Student: The target is a perlucin-like protein from Mya arenaria: MELTDVKHCKPGWTMFGDSCYLFGDTDMTFYSALEYCEGLDATLVHINTTDENLFLKTELMQKPNSPKHWIGMTDEAEEGTWTYLDGVNVSFTHWGTSQPNNGQASNCGAFWASFDYMWVDESCTRTFKAICEGGAIFTC

The starting design is this 70-residue minibinder: QLSKRSRFRRRRFRRRVLRRLFRRALRRHAASSSSSDDDGDDDDSRDRVLRAAFREFQRLMKREYEREQQ

In silico complex, binder last:
């Protein structure tokens, strides 16, 4: 007999693939946004594929008052080397033209609505909304 | 390299470590500012504390990754 997996997300979270996403409504610094997502048993979003990036862009287009959202990646540990929060090097990218501009004050990654939701680097002390990502919940 | 089951367990472990580091850092921060009621400066101090805790987390995870390559 084959076990049937049913996956779902908590109320208020949106499913894509094997992940659940929460689009936060509060502007926070990068590390406060990370702490917020970790408190919800999630982390700041990691974007590994073109399809995931398109999903997120489509969702963000429905929120026109939110100019920028954090992506869970930094180059603070090693200048110019972008890593996700679990320490894995970023391989898929969607940087805007001339981005990242790795000045010493711009070590965190973000979506920018006015830049066609492409990625930009920003100071980690600026305040933007979180996108939290956790695994989908499976029931047998 | 890693089994699907090992990856799920590893992610759960990493989240526990990070949450513990954040909680410790925030508890220490609260204790050192016990007599102050100037709330305007707490956000910057809190951010520095969380940033430092995350950097410690990255160092621990880098050591774990290197150990697994052996």
């Amino acid at each position: 007999m084959e076990l049937t997996d049913v996956k779902h997300c908590k109320p208020g979270w949106t499913m894509f693939g094997d992940s659940c996403y929460l689009f936060g409504d509060t502007d926070m610094t990068f590390y406060s946004a990370l702490e917020y997502c970790e408190g919800l048993d999630a982390t700041l979003v990691h974007i590994n594929t073109t399809d995931e990036n398109l999903f997120l862009k489509t969702e963000l287009m429905q929120k026109p008052n939110s100019p920028k959202h954090w992506i869970g990646m930094t180059d603070e540990a090693e200048e110019g080397t972008w890593t996700y929060l679990d320490g894995v090097n970023v391989s898929f990218t969607h940087w805007g033209t001339s981005q990242p501009n790795n000045g010493q004050a711009s070590n965190c990654g973000a979506f920018w609505a006015s830049f066609d939701y492409m990625w930009v680097d920003e100071s980690c002390t600026r305040t933007f909304k979180a996108i939290c990502e956790g695994g989908a919940i499976f029931t047998c | 390299q890693l089994s699907k089951r090992s990856r799920f367990r590893r992610r759960r472990f990493r989240r526990r470590v990070l949450r513990r580091l954040f909680r410790r850092a925030l508890r220490r921060h609260a204790a050192s500012s016990s007599s102050s009621d100037d709330d305007g400066d707490d956000d910057d101090s809190r951010d520095r504390v969380l940033r430092a805790a995350f950097r410690e987390f990255q160092r621990l995870m880098k050591r774990e990754y290197e150990r697994e390559q052996q």

How does it sit?

Tutor: Two helices lie against a largely acidic surface. On the first, L18 and F22 pack on target L34, while R15 and R19 form salt bridges with target D41. On the second, L50 and F54 pack on target Y31, and R46 and R51 pair with target E35 and E76. All structures and binding changes here are computed predictions, not observations.

Student: With that as the reference, what is R15W/R55I predicted to do to binding?

Tutor: Nothing notable; the reference stays. W15 keeps the packing on target E38 but loses the salt bridge to target D41, and I55, like the arginine, only grazes target E76. New polar contacts from binder K4 and R7 may compensate.

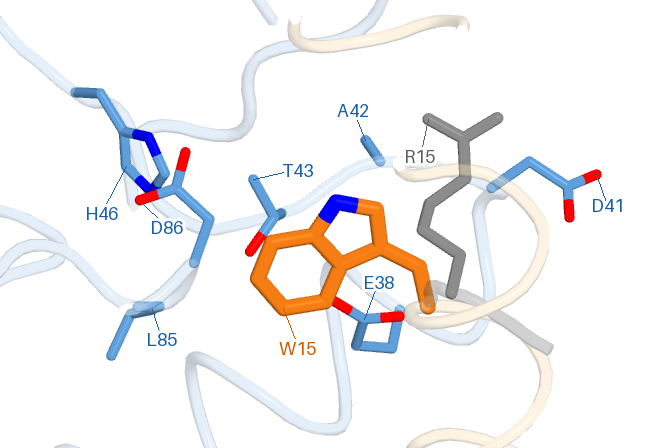
R15W near target E38 and D41, with the old side chain gray, the new one orange and target residues blue. Here and below, any dashes link polar atoms that lie close in one sampled model; the text goes by what most predictions agree on, which may be fewer bonds.

Student: Is K4R/L18Q a stronger binder in the model?

Tutor: Yes, stronger, and it becomes the reference. The pose shifts. L18 packed on target L34 and E38; Q18 hydrogen-bonds to target E38, T43 and the D86 backbone, and packs on L85 and D86. Position 4 makes no steady contact either way, so the amide is the likelier cause, though it isn't tested alone.

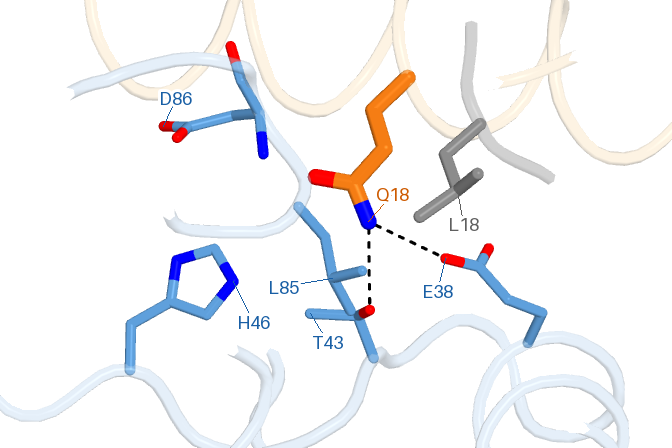
L18Q near target E38, T43 and D86, with the old binder laid onto the new pose.

Student: Would Q18K/L50Y/Y65F be expected to outcompete the reference?

Tutor: No, it would plausibly lose badly. No reliable pose emerges. The changes replace Q18's hydrogen-bonding amide, enlarge the leucine on target Y31, S32 and E35, and remove a hydroxyl near target G87. Any could be responsible.

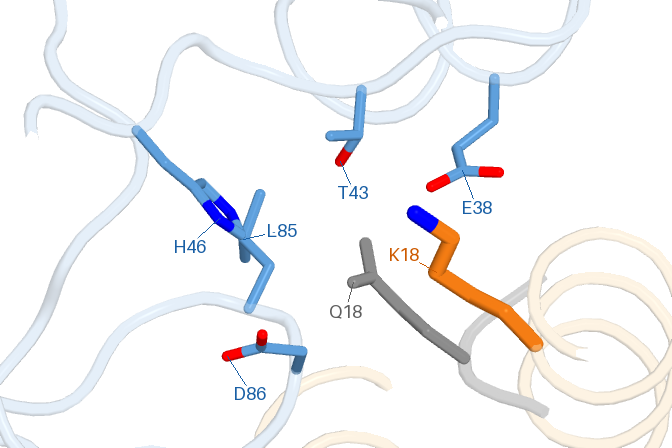
Q18K near target E38, T43 and D86.

Student: Is R11P predicted to bind worse?

Tutor: Yes, far worse, with no trustworthy pose. R11 only brushes target N48, so lost contact explains little. Proline lacks a backbone NH and probably disrupts the first helix.

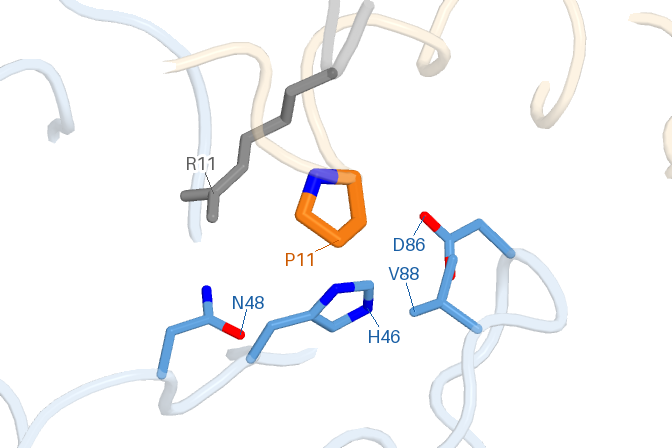
R11P near target H46, N48 and D86.

Student: What is the predicted effect of F57N?

Tutor: Decline, and a steep one. F57 packs on target L85, and the variant finds no convincing placement. A small polar amide presumably can't replace the ring against that leucine.

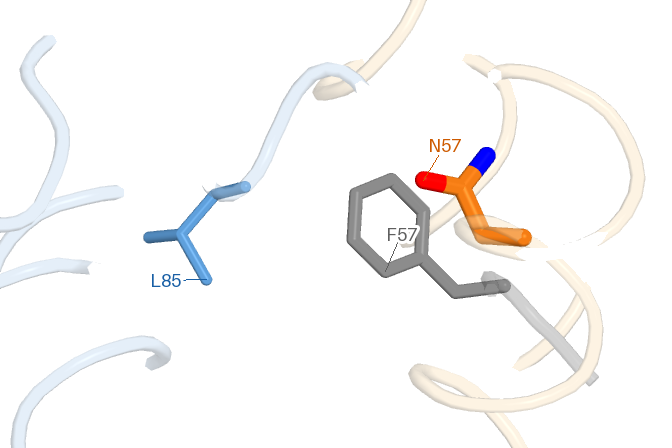
F57N beside target L85.

Student: What does R11M/Q18M do to modelled binding?

Tutor: It weakens it. M11 gains packing on target D86, but M18 gives up the hydrogen bonds and settles on target L34 and E38, as leucine did. That supports a role for the amide, although both positions changed.

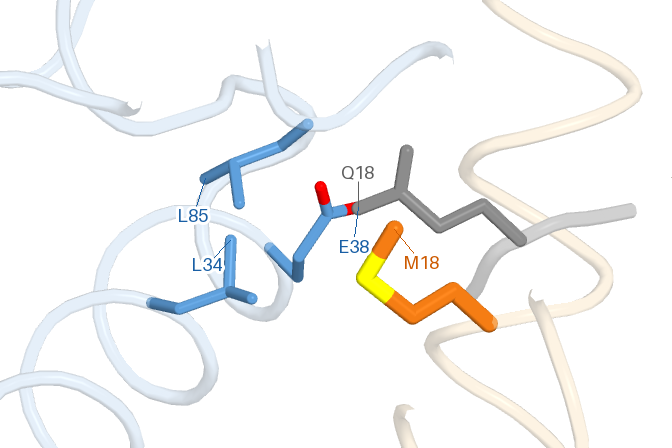
Q18M near target L34, E38 and L85, with the old binder laid onto the new pose.

Student: Is Q58V predicted to be a stronger binder?

Tutor: Yes, stronger, so it is the new reference. Q58 hydrogen-bonded to target T74; V58 packs on target E76 and A77. Compact nonpolar packing seems to suit this loop, even though binder R51 loses its salt bridge and Q18 its backbone hydrogen bond.

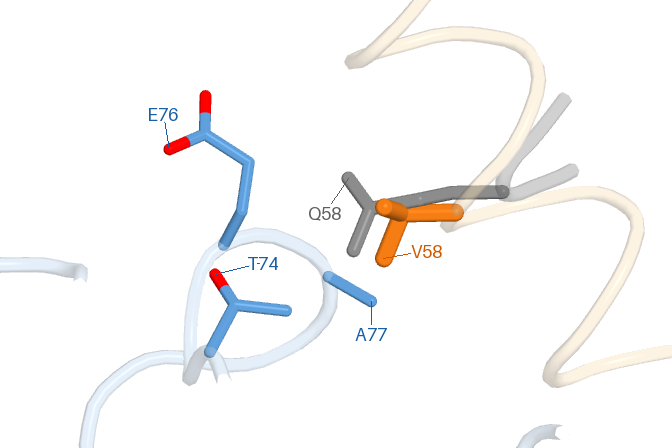
Q58V near target T74, E76 and A77.

Student: Would R14S/L50H/K62R outcompete the reference in the model?

Tutor: No, it would plausibly lose by a wide margin. S14 drops the packing on target D86 and V88. H50 keeps target Y31 and hydrogen-bonds to E35, but leaves S32. R62 trades target A77 and the E78 salt bridge for packing on T83 and hydrogen bonds to N89 and the G87 backbone. The new bonds apparently don't cover the losses.

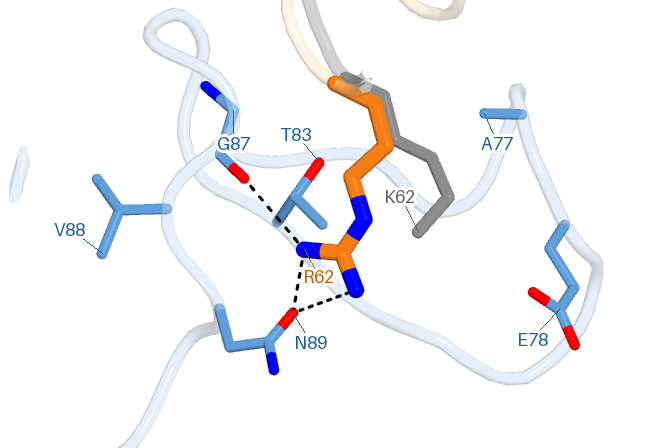
K62R near target E78, G87 and N89.

Student: Is R19Y/D47N/L50Y expected to bind worse?

Tutor: Yes, much worse, and the model can't place it with confidence. R19's salt bridge to target D41 is removed, and tyrosine may crowd L50's site. D47 only skimmed target T29 and Y31. The effects can't be separated.

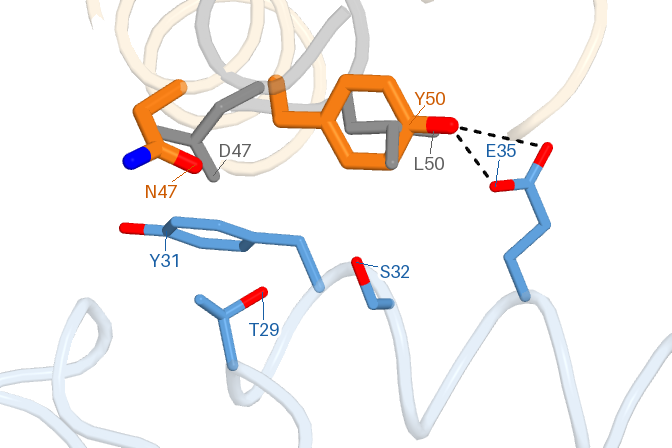
L50Y and D47N near target T29, Y31, S32 and E35.

Student: A verdict on the predicted effect of L50H/R55K/R59Y?

Tutor: Decline. H50 again swaps some packing for a hydrogen bond to target E35. K55 touches target E76 without the salt bridge R55 makes in the reference. Y59 gains contact with target A77, evidently not enough.

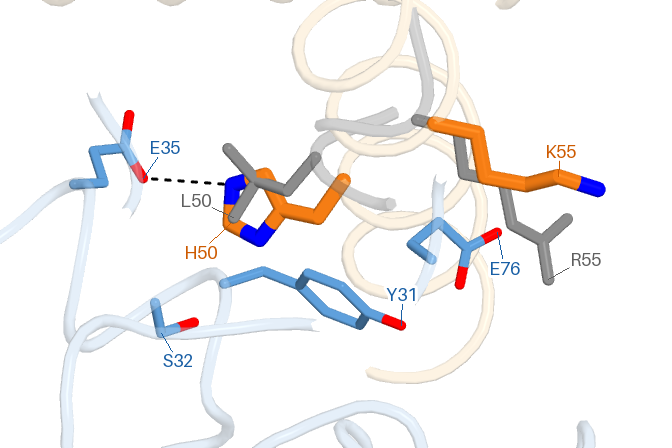
L50H and R55K near target Y31, E35 and E76.

Student: What is M61E predicted to do to binding?

Tutor: It weakens it sharply, leaving no dependable pose. M61 packs on target D86, so glutamate would put one negative charge against another, and they probably repel.

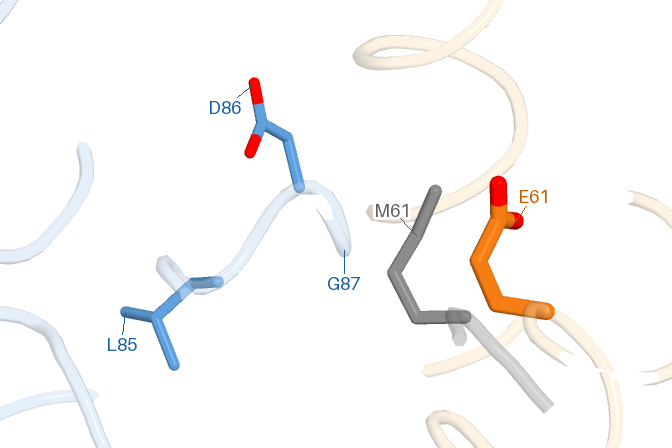
M61E near target L85, D86 and G87.

Student: Is F8L/R19E/V58R modelled as a stronger binder?

Tutor: No, far weaker, and its placement is uncertain. F8 had only a glancing contact with target D18. E19 reverses the charge facing target D41, and R58 puts a long side chain where valine fitted against target E76 and A77. Either could hurt.

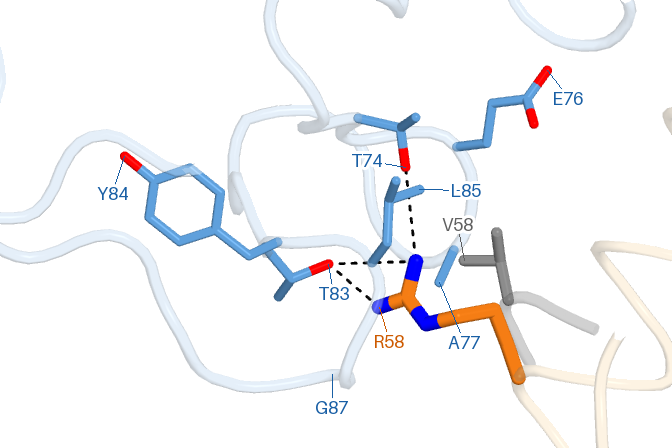
V58R near target T74, E76 and A77.

Student: Would R4K/R15N/K62H be predicted to outcompete the reference?

Tutor: No, plausibly it would lose. Position 4 grazes target D18 either way, and N15 loses a faint touch on target T43. H62 gives up target A77 and the E78 salt bridge, the clearest loss, though not an isolated one.

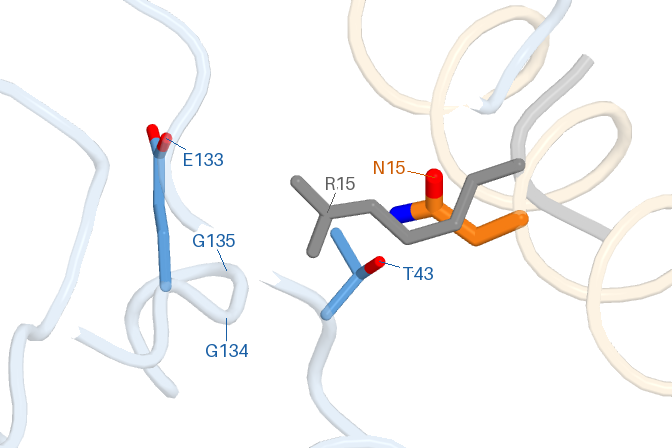
R15N near target T43 and E133.

Student: Does the model have L50E binding worse?

Tutor: Yes, far worse, with no credible pose. Leucine packed on target Y31, S32 and E35. Glutamate would lose that nonpolar fit and bring its charge close to target E35.

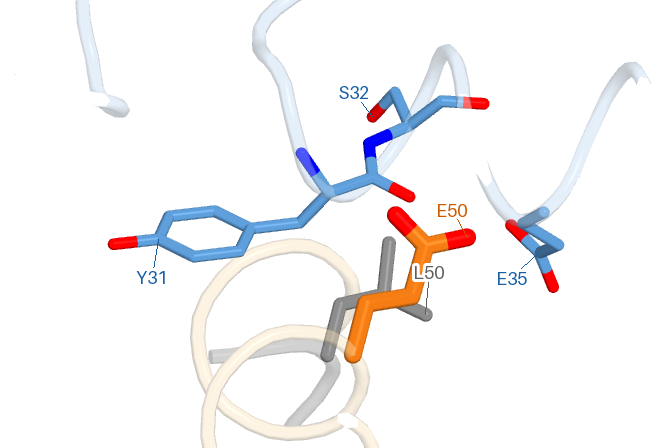
L50E near target Y31, S32 and E35, with the variant laid onto the earlier design's pose.

Student: And the prediction for Q18Y/L50R?

Tutor: Decline, a large one. The pose shifts, Y18 exchanges the hydrogen bonds for packing on target L34, E35 and E38, and R50 keeps only target Y31. Binder R10 and R14 gain salt bridges, but these seem a poor substitute.

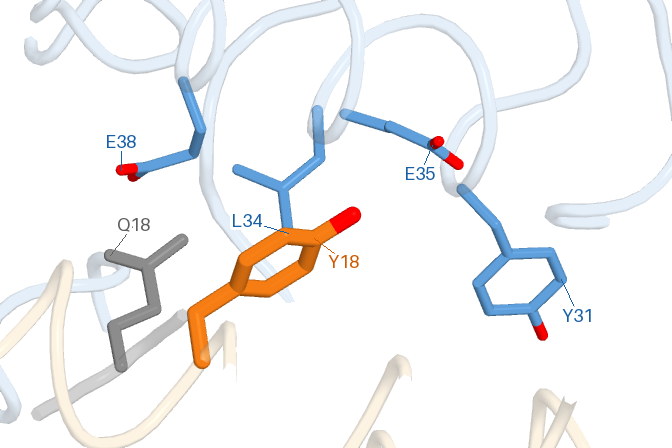
Q18Y near target L34, E35 and E38, with the old binder laid onto the new pose.

Student: What does L50F do to predicted binding?

Tutor: It weakens it greatly; no firm pose is found. Phenylalanine is nonpolar too, so the site on target Y31, S32 and E35 seems to need leucine's size and shape as well.

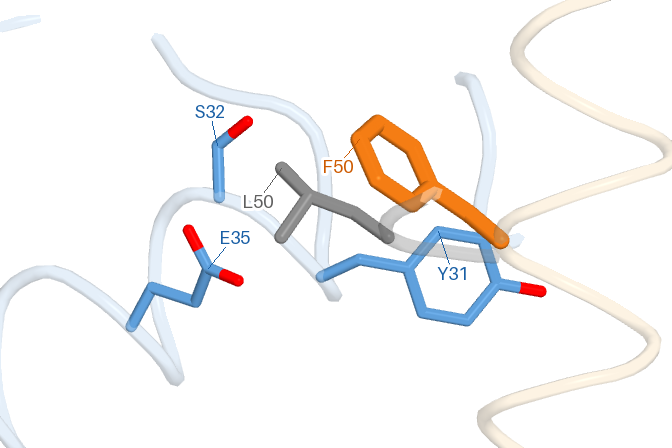
L50F near target Y31, S32 and E35.

Student: Is A30L/D41G/D47E expected to be a stronger binder?

Tutor: Yes, stronger, and it becomes the reference. Binder positions 30 and 41 make no steady contact before or after. D47 hardly reached the target, whereas the longer E47 packs on target T29 and hydrogen-bonds to T29 and S32. Binder R11 and R23 also gain salt bridges to target E133 and D41. Extra reach is a plausible cause, but the other changes may contribute.

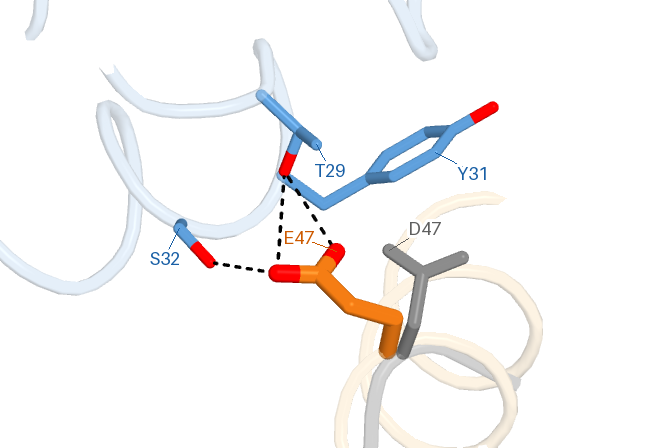
D47E near target T29, Y31 and S32.

Student: Which design comes out best overall?

Tutor: That one, carrying K4R/L18Q/A30L/D41G/D47E/Q58V. It has a confident modelled interface and is predicted to bind far better than the start: QLSRRSRFRRRRFRRRVQRRLFRRALRRHLASSSSSDDDGGDDDSRERVLRAAFREFVRLMKREYEREQQ

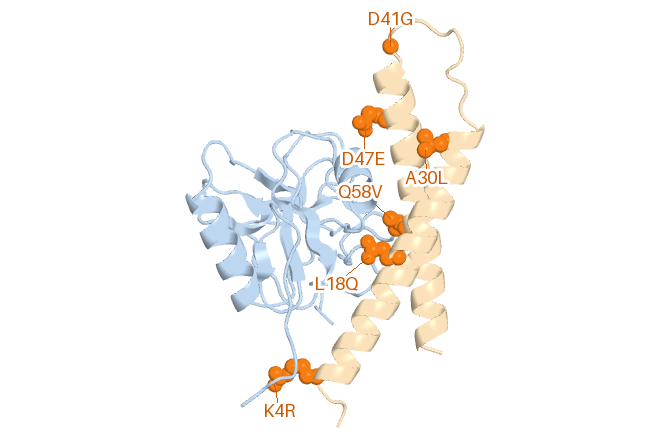
The final complex, with the target pale blue, the binder pale orange and side chains that differ from the start as orange spheres.

Student: So what does this target want from a binder?

Tutor: The predictions favor a well-fitted nonpolar core: leucine at 50 against target Y31, phenylalanine at 57 on target L85, valine at 58 on target A77 and methionine at 61 on target D86. Binder F22 and F54 also pack on target L34, though neither was varied.

Around that core, they favor polar groups that reach their partners: glutamine at 18 for target E38 and T43, and probably glutamate at 47 for target T29 and S32. Binder arginines at 11, 15, 23, 46 and 55 meet the target's acidic residues, and R19 and K62 look worth keeping on the evidence of combined changes.

They disfavor proline within the first helix, acidic side chains facing target E35 or D86, a small polar residue at 57, and rings or charges in place of L50.